The starting design is an antibody Fv modelled against the CyaY protein of Sutterella, lying across several of the target's strands and the adjoining loops.

Target sequence: MDETKFLELADAELNRLQDAIESESDDAECTRSGNVLSIVTDDGPEVVVNIQTPMREIWLASLRGGYHFRLEGGVWKERRTGETLEARLRAAMKP

Starting Fv: VH: EVQLVQSGAEVKKPGESLKISCKGSGYDVNIAAMGWVRQMPGKGLEWMGIILLATGETRYSPSFQGQVTISADKSITTAYLQWSSLKASDTAMYYCARLDALDHAWQVTLWGQGTLVTVSS VL: DIVMTQTPLSSPVTLGQPASISCRSSQSLLDSYGDNRLSWLQQRPGQPPRLLIYEASNRFSGVPDRFSGSGAGTDFTLKISRVEAEDVGVYYCMQSGDDPRTFGGGTKVEIK

Here is the predicted structure of the unmutated complex.
């Protein structure tokens, strides 16, 4: 995938996730800085979602674990498990 | 090439403070996690705790909670292990470890060279 | 805490012969993704540990194929098909299935 197209799609996904979380939760604080989206809740671990351009991936990290996602069929998925970025993010935010 | 370089060996007396460091290179701090491991002389390995460099958030093994402080300076990709008051029983080799998400969870993929801490009167 | 029991404590081996190291956990290391949260580490004399095997059976980059891991749940094995002089050291299993991470007691492999 071309770098410019990858960045457009990855940036759009981080924006979409931020908008969804902020619209659904009053206790989630999202901070976006360039390629990094940080999500803090009252009771859960901090979650960092980061665009990794050289790998053509979006990475998610917290103290509980780290995950890598690639775009497959219009959906950001972890290659081995098939879990979507959104599903993992919502699970990672839980206390 | 990714490397972890730890600060040099320390000889201390009981009651003194100490802060040792582990500097990484070639690592994206926004997704980096580092751990600390103790190895007492002639003994096995003990997990002390983990820090997520991007956030400074820590998790300690219960036996080390309140005994040490793990911290980081992400601007220089460095994790720290600190004692406010050393005991003779703190004499050990201390390793830092880099954790990477090889598949979908934190895996310890790289180890520092170790920092020998000797505490004796 | 998950207790990791490692056997044997010492494994003297004739050069070129196989070695087998066992690790048993006090509870299952199988996670919700179907992966066994078990790693094998090697610590050569005077050196830091290094990763050999992760998720019970996956060989880490740069690790010779004479090292293999197997097992699931609570019982795991590291095998060295033909022990070489450079394989001398202490081998540890480590679990990451539950906090805190815990290690086996170690197995010293040495050439007799």
């Amino acid at each position: 995938m071309d770098e410019t197209k990858f960045l457009e799609l990855a940036d759009a996904e981080l924006n979409r996730l931020q908008d969804a979380i902020e619209s659904e939760s009053d206790d989630a604080e999202c901070t976006r800085s360039g390629n990094v989206l940080s999500i803090v809740t009252d009771d859960g671990p901090e979650v960092v979602v980061n665009i990794q351009t050289p790998m053509r991936e979006i990475w998610l990290a917290s103290l509980r674990g780290g995950y890598h996602f690639r775009l497959e069929g219009g959906v950001w998925k972890e290659r081995r498990t098939g879990e979507t970025l959104e599903a993992r993010l919502r699970a990672a935010m839980k206390p | 090439e990714v490397q972890l370089v730890q600060s040099g060996a320390e000889v201390k007396k009981p009651g003194e403070s100490l802060k040792i460091s582990c500097k990484g290179s070639g690592y994206d701090v926004n997704i980096a996690a580092m751990g600390w491991v103790r190895q007492m002389p002639g003994k096995g390995l003990e997990w002390m705790g983990i820090i997520l460099l991007a956030t400074g958030e820590t998790r300690y093994s219960p036996s080390f909670q309140g005994q040490v402080t793990i911290s980081a300076d992400k601007s220089i990709t460095t994790a720290y292990l600190q004692w406010s008051s050393l005991k003779a029983s703190d004499t050990a080799m201390y390793y830092c470890a880099r954790l990477d998400a090889l598949d979908h969870a934190w895996q310890v993929t790289l180890w520092g060279q170790g920092t020998l801490v000797t505490v004796s009167s | 805490d998950i207790v990791m029991t490692q056997t044997p404590l010492s494994s003297p081996v004739t050069l070129g012969q196989p070695a087998s190291i066992s690790c048993r956990s006090s509870q299952s290391l199988l996670d919700s993704y179907g992966d066994n949260r078990l790693s094998w580490l090697q610590q050569r004399p005077g050196q830091p540990p290094r990763l050999l095997i992760y998720e019970a059976s996956n060989r880490f980059s740069g690790v010779p194929d004479r090292f293999s891991g197997s097992g699931a749940g609570t019982d795991f094995t590291l095998k060295i098909s033909r022990v070489e002089a450079e394989d001398v050291g202490v081998y540890y299993c480590m679990q990451s299935g539950d906090d805190p991470r815990t290690f086996g007691g170690g197995t010293k492999v040495e050439i007799k």

Nothing here is measured in a lab: the structures are predicted, and every outcome is a computed judgement of the interface. Numbering runs sequentially along each chain. Binder residues are labelled heavy or light, and unlabelled residues are the target's.

The heavy chain makes most of the contacts. In CDR-H1, heavy Asp28 hydrogen-bonds to Gln52 and heavy Ile31 rests on Trp59. In CDR-H2, heavy Ile50, heavy Leu52 and heavy Glu57 gather around Leu63. In CDR-H3, heavy Trp106 covers Ala61, Gly65 and Gly66, while heavy His104 meets Tyr67 and Arg80. From CDR-L1, light Tyr33 hydrogen-bonds to Glu83 and Arg88, and light Asp35 forms a salt bridge with Arg80. Each candidate is built on, and compared with, the best design so far, the incumbent.

The first candidate, heavy E57D and D103S with light E55Y, is predicted to render the binder less potent at binding the target. The shorter heavy Asp57 still reaches Leu63, but loses Pro45 and a hydrogen bond to the Glu46 backbone, and sits near that residue's negative charge. This may outweigh the new contact between light Tyr55 and Arg80. The starting design stays.

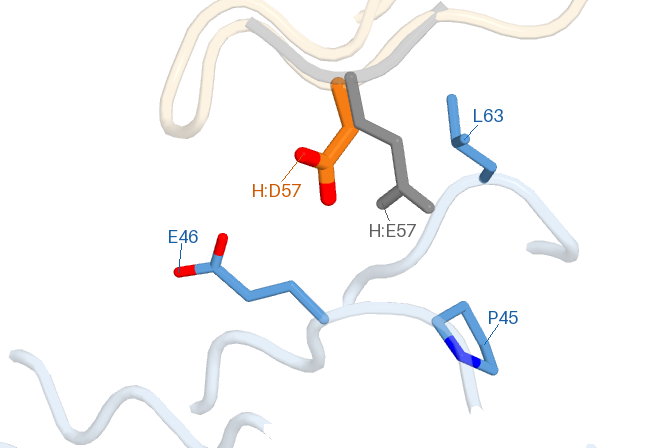
Heavy E57D beside target Pro45, Glu46 and Leu63, with the old side chain gray, the new one orange and target residues blue. Each close-up shows one of several predicted models, with close polar atoms joined by dashes; the text follows the consensus of the predictions, so the two can differ.

For heavy V29N, A54I and D103N, the computed verdict is affinity-enhancing. Heavy Ile54 settles against Val48, which alanine only grazes, a plausible hydrophobic gain. Heavy Asn103 now lies against Arg80, and heavy Asn29 just reaches Trp59. The credit can't be divided, and all three mutations carry forward.

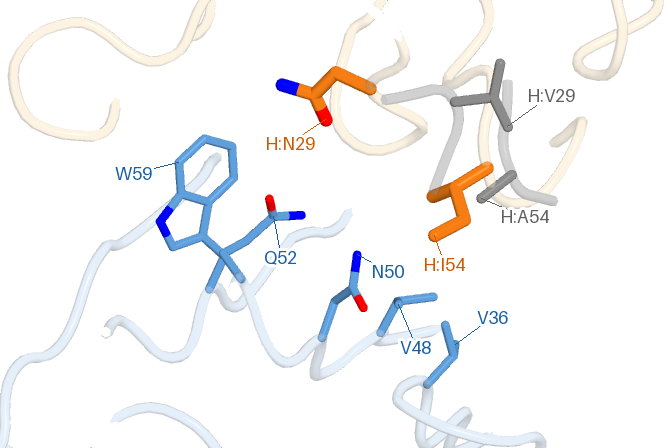
Heavy A54I and V29N with target Val36, Val48 and Trp59.

What heavy L52I, E57L and N103D produce is much weaker predicted binding. The residues replaced touch Ser62, Leu63, Glu46 and Arg80, so several footholds are altered at once. The complex can't be modelled reliably, which leaves the cause open, and the incumbent stands.

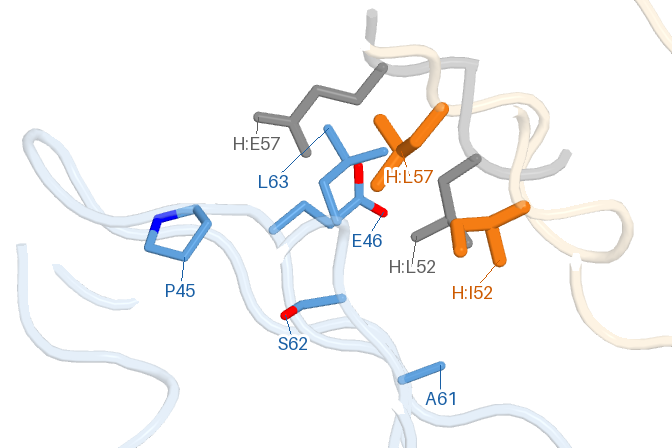
Heavy E57L and L52I near target Glu46, Ser62 and Leu63.

Should heavy E57T be made with light Y33K and D35L, recognition of the target is expected to deteriorate sharply. Light Lys33 pairs with Glu83, but puts a positive charge beside Arg88 and gives up the ring's contacts with Tyr67 and Thr81. Light Leu35 can't keep the Arg80 salt bridge. Although heavy Thr57 hydrogen-bonds to Glu46, heavy Ile31 and heavy Ile54 lose their packing. None of this is kept.

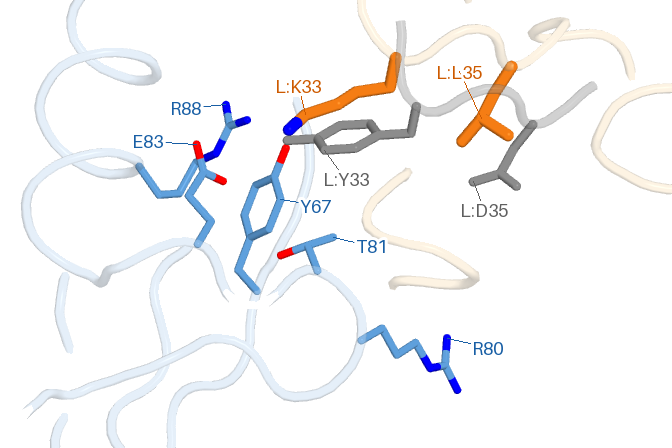
Light Y33K and D35L among target Tyr67, Arg80, Glu83 and Arg88.

Heavy A33L with light R37Q renders the binder more potent in the prediction, and this becomes the incumbent. The contacts don't explain why: heavy Leu33 only brushes Leu63, light 37 has no lasting target contact before or after, and some packing on Leu63 and Thr81 is lost elsewhere.

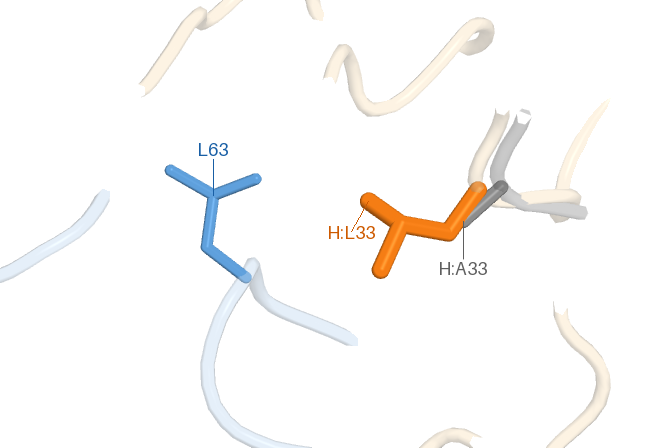
Heavy A33L next to target Leu63.

Heavy M34F, H104Y and A105V together come out as affinity-enhancing in the model, and all are kept. Of the three, only heavy Tyr104 touches the target, retaining the backbone hydrogen bond with Gly66 and the contact with Tyr67 while its larger ring extends to Thr81. Nearby, heavy Asn103 gains a backbone hydrogen bond to His68, and light Tyr33 trades a hydrogen bond to Tyr67 for one to Glu83. The other two mutations could be helping indirectly.

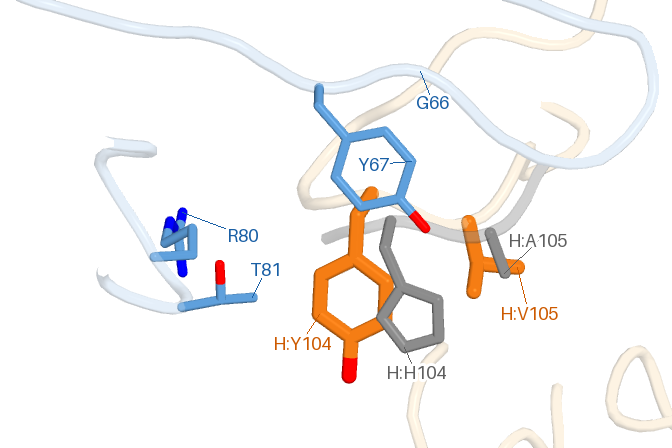
Heavy H104Y and A105V with target Gly66, Tyr67, Arg80 and Thr81.

What heavy T55V and R59K with light Y33N produce is weaker predicted binding, so the incumbent holds. Heavy Val55 adds a contact with Val48, and heavy Lys59 stays at the fringe of Leu63. The likelier culprit is light Asn33, which appears too short to reach Thr81, Glu83 and Arg88 as the tyrosine does.

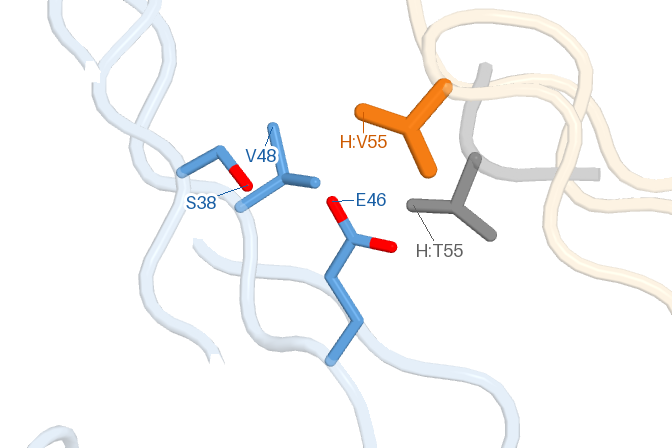
Heavy T55V beside target Ser38, Glu46 and Val48.

Should heavy Y104H and V108P be combined with light G97L, predicted recognition will continue essentially unaltered. Heavy His104 keeps Gly66 and Tyr67 and exchanges the Thr81 contact for a hydrogen bond to Arg80, while the other two positions stay off the target. Histidine thus looks workable here, a reason not to credit the earlier gain to tyrosine alone. The incumbent is retained.

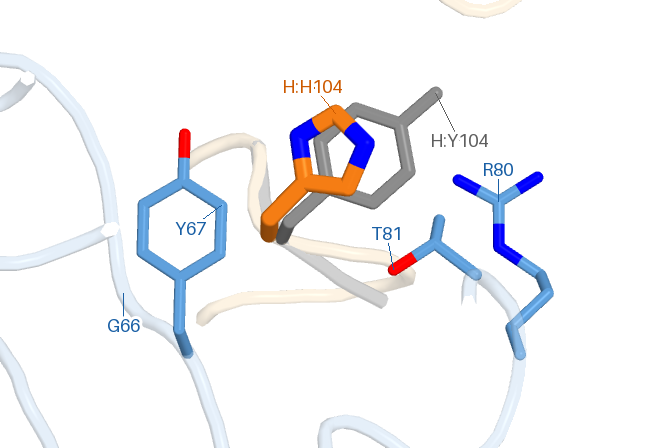
Heavy Y104H with target Gly66, Tyr67, Arg80 and Thr81.

Heavy L33E, L52F and T55A are predicted to render the binder far less potent, and are dropped. No dependable binding geometry emerges. A carboxylate near hydrophobic Leu63, or a bulky ring where heavy Leu52 fits against Ser62 and Leu63, could be responsible, but that is conjecture.

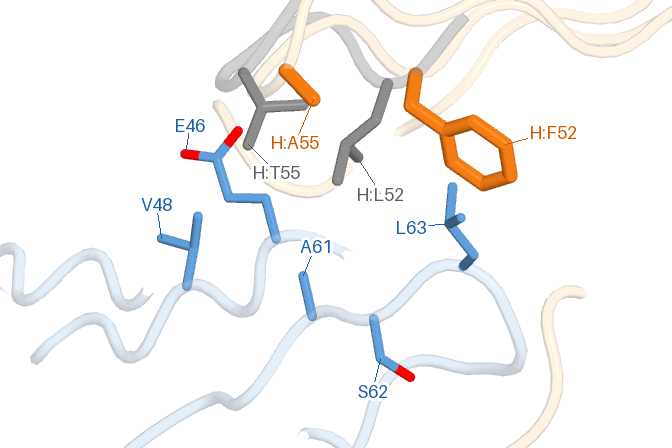
Heavy L52F and T55A near target Glu46, Ser62 and Leu63.

For heavy Y104E with light Y33F, the computed verdict is strongly affinity-reducing. Heavy Glu104 leaves Gly66 and Tyr67 for the backbone of Arg79 and Arg80, ending up beside the similarly charged Glu78. Light Phe33 touches Arg88 but has no hydroxyl to hydrogen-bond with it or with Glu83. The incumbent keeps both tyrosines.

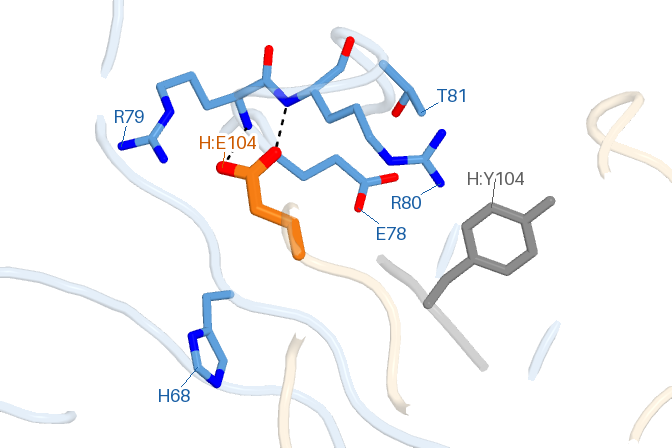
Heavy Y104E near target Glu78, Arg79 and Arg80, with the old binder superimposed on the new pose.

What the reversions heavy N29V, N103D and Y104H produce is weaker modelled binding. Heavy Asp103 gains a salt bridge with Arg80 but loses the backbone hydrogen bond to His68. Heavy Val29 comes away from Trp59, and heavy His104 from Thr81. An added charge pair apparently can't cover those losses, and the incumbent remains.

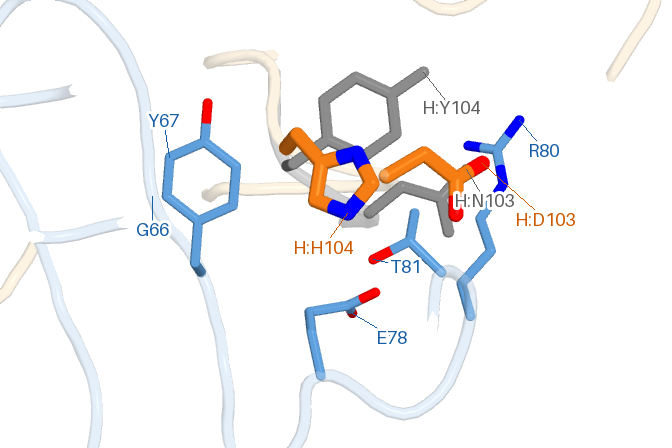
Heavy Y104H and N103D with target Tyr67, Arg80 and Thr81.

Should heavy I31N, N103H and Y104H be made, recognition is predicted to deteriorate. Heavy Asn31 hydrogen-bonds to Asn50 and still touches Trp59, and heavy His104 hydrogen-bonds to Glu78. However, heavy His103 lacks the bond to His68, and light Tyr33 loses its bond to Glu83. The new polar contacts seem a poor exchange, and the candidate is set aside.

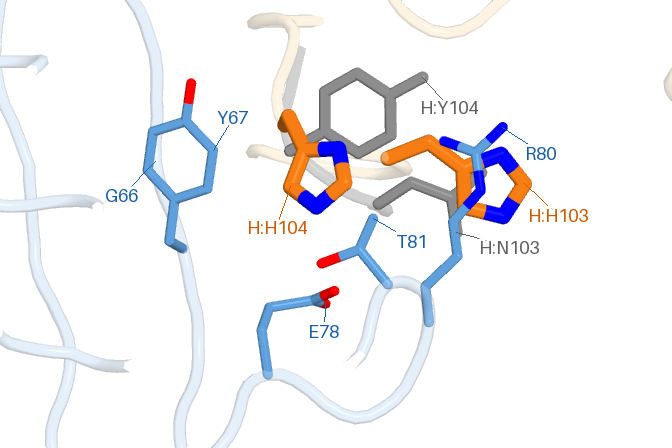
Heavy Y104H and N103H with target Tyr67, Glu78 and Arg80.

Heavy A101G and Y104F with light Y33N render the binder much less potent in the model. Lacking a methyl group, heavy Gly101 hardly meets Gly66. Heavy Phe104 loses its backbone bond with Gly66 and shifts toward Glu83 and Arg88, which light Asn33 no longer touches. Filling that vacancy doesn't appear to compensate, so the incumbent stays.

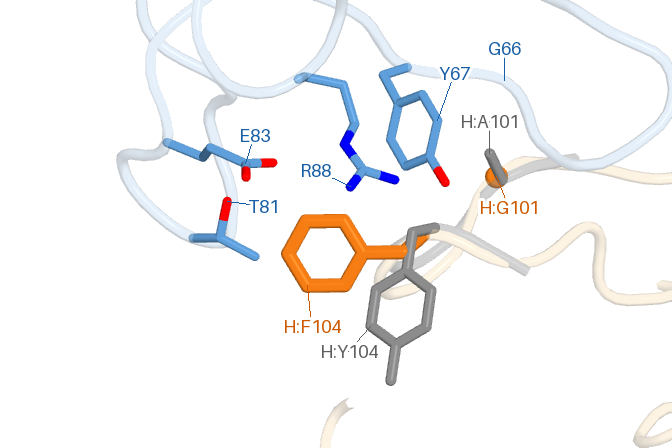
Heavy Y104F and A101G near target Gly66, Tyr67, Glu83 and Arg88, with the old binder superimposed on the new pose.

Heavy R59V, A101P and Y104K rate as strongly affinity-reducing in the prediction, and are discarded. Heavy Pro101 keeps Gly66 and adds His68, and heavy Val59 remains marginal to Leu63. Heavy Lys104 loses the Gly66 backbone bond and brings a positive charge close to Arg80, probably a repulsive pairing. Heavy Ile50 also slips off Leu63.

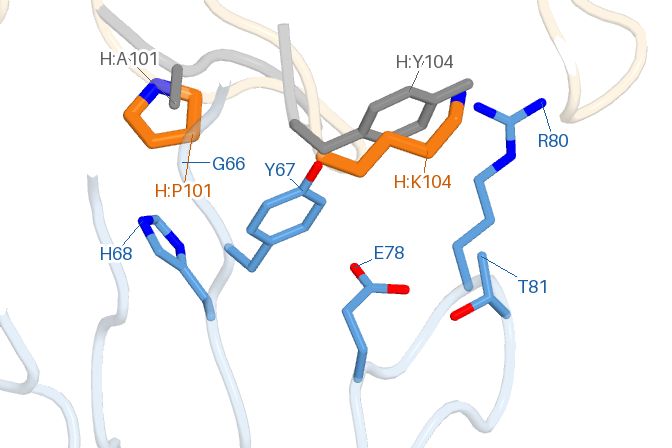
Heavy Y104K and A101P with target Gly66, Tyr67, His68 and Arg80.

What heavy I50W, T55Y and N103D produce is far weaker computed binding, leaving the incumbent in place. Large aromatics may crowd CDR-H2 where smaller side chains meet Leu63 and Glu46, but without a trustworthy model of the complex there are no new contacts to check.

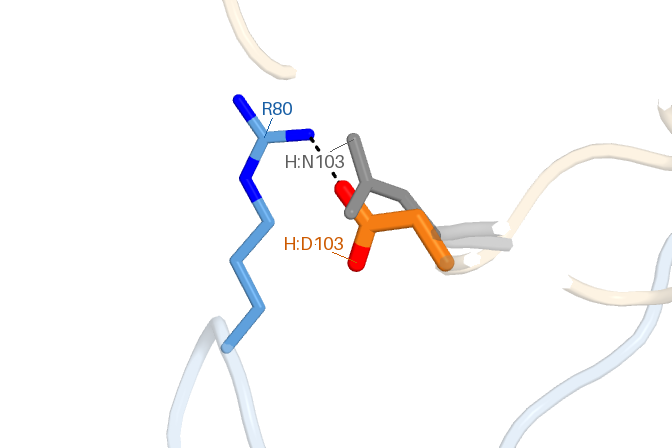
Heavy N103D beside target Arg80.

Should heavy E57P and Y104F be made with light Y33F, predicted recognition will deteriorate greatly. Heavy Pro57 touches Glu46 and Leu63 but loses the hydrogen bond to the Glu46 backbone. Heavy Phe104 gives up Gly66 and Thr81, and light Phe33 merely skims Arg88. All three positions shed hydrogen bonds, suggesting that nonpolar bulk alone is not enough. The incumbent is unchanged.

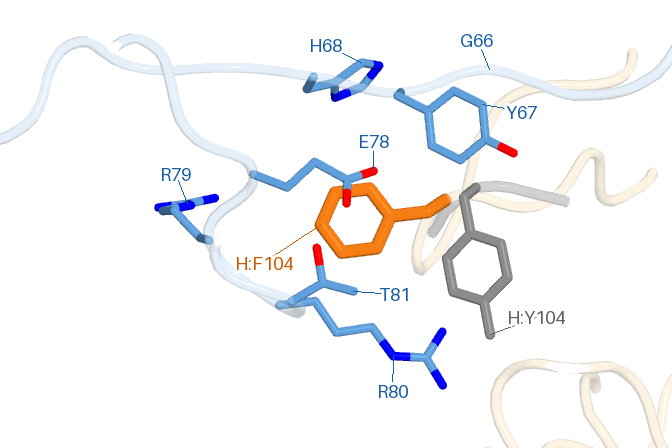
Heavy Y104F with target Gly66, Tyr67, Glu78, Arg80 and Thr81.

Heavy N29M, L33V and N103S are expected to render the binder far less potent, and are not adopted. Heavy Met29 loses Trp59, heavy Val33 falls short of Leu63, and heavy Ser103 keeps Arg80 but not the bond to His68. These modest changes don't fully account for so large a drop.

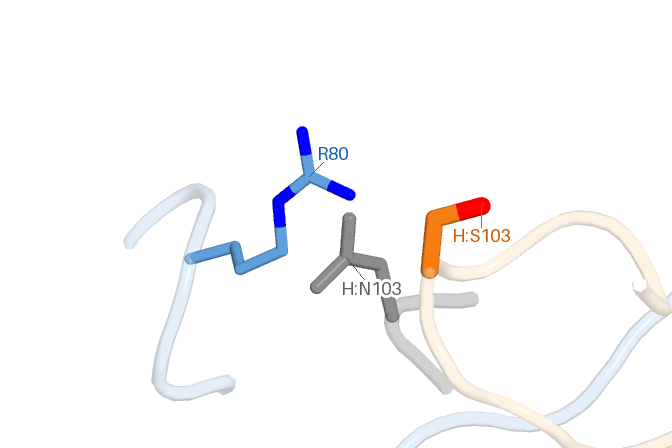
Heavy N103S beside target Arg80.

For heavy L102I with light D35W and G97V, the computed verdict is affinity-enhancing, and all three are kept. In the incumbent, light Asp35 no longer holds its original salt bridge, so there is little to lose. Light Trp35 lies against Arg80, plausibly because an indole face suits a guanidinium group. Heavy Ile102 and light Val97 make no sustained target contact, though indirect effects are possible.

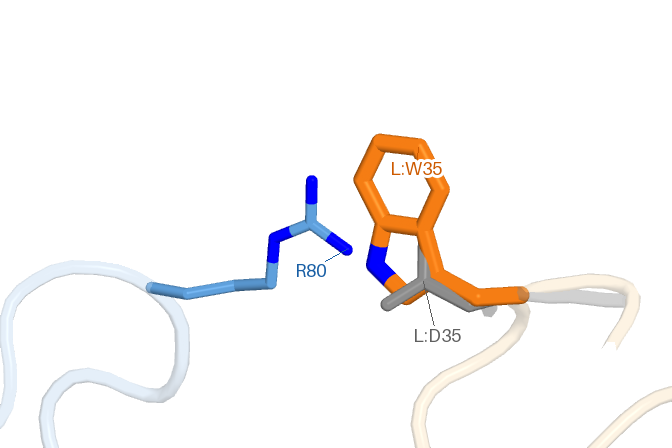
Light D35W beside target Arg80.

That candidate is the best overall, with a confidently modelled interface and far better predicted binding than the start. It carries heavy V29N, A33L, M34F, A54I, L102I, D103N, H104Y and A105V, plus light D35W, R37Q and G97V.

Final Fv: VH: EVQLVQSGAEVKKPGESLKISCKGSGYDNNIALFGWVRQMPGKGLEWMGIILLITGETRYSPSFQGQVTISADKSITTAYLQWSSLKASDTAMYYCARLDAINYVWQVTLWGQGTLVTVSS VL: DIVMTQTPLSSPVTLGQPASISCRSSQSLLDSYGWNQLSWLQQRPGQPPRLLIYEASNRFSGVPDRFSGSGAGTDFTLKISRVEAEDVGVYYCMQSVDDPRTFGGGTKVEIK

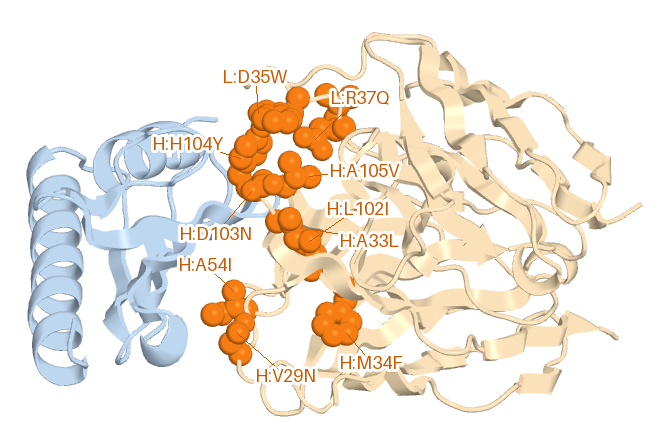
The whole final complex, with the target pale blue, the binder pale orange and side chains that differ from the start as orange spheres.

Since mutations always come in groups, the preferences at each position are inferred. Along the target's strands and around Leu63, the predictions favor medium-sized aliphatic side chains: heavy Ile31 on Trp59, heavy Ile54 on Val36 and Val48, and heavy Ile50 and heavy Leu52 on Leu63. Heavy Glu57 adds its hydrogen bond to the Glu46 backbone. Heavy Trp106 covers Gly65 and Gly66, though no alternative is tested.

Around Tyr67 and Arg80, they favor aromatics and neutral hydrogen-bonding groups: tyrosine or perhaps histidine at heavy 104, asparagine at heavy 103, tryptophan at light 35, and tyrosine, hydroxyl included, at light 33. Every candidate that replaces light Tyr33 or heavy Asn103 fares worse. The predictions also argue against glutamate, lysine or phenylalanine at heavy 104, large rings at heavy 50, 52 or 55, and giving up established packing and hydrogen bonds for a new salt bridge.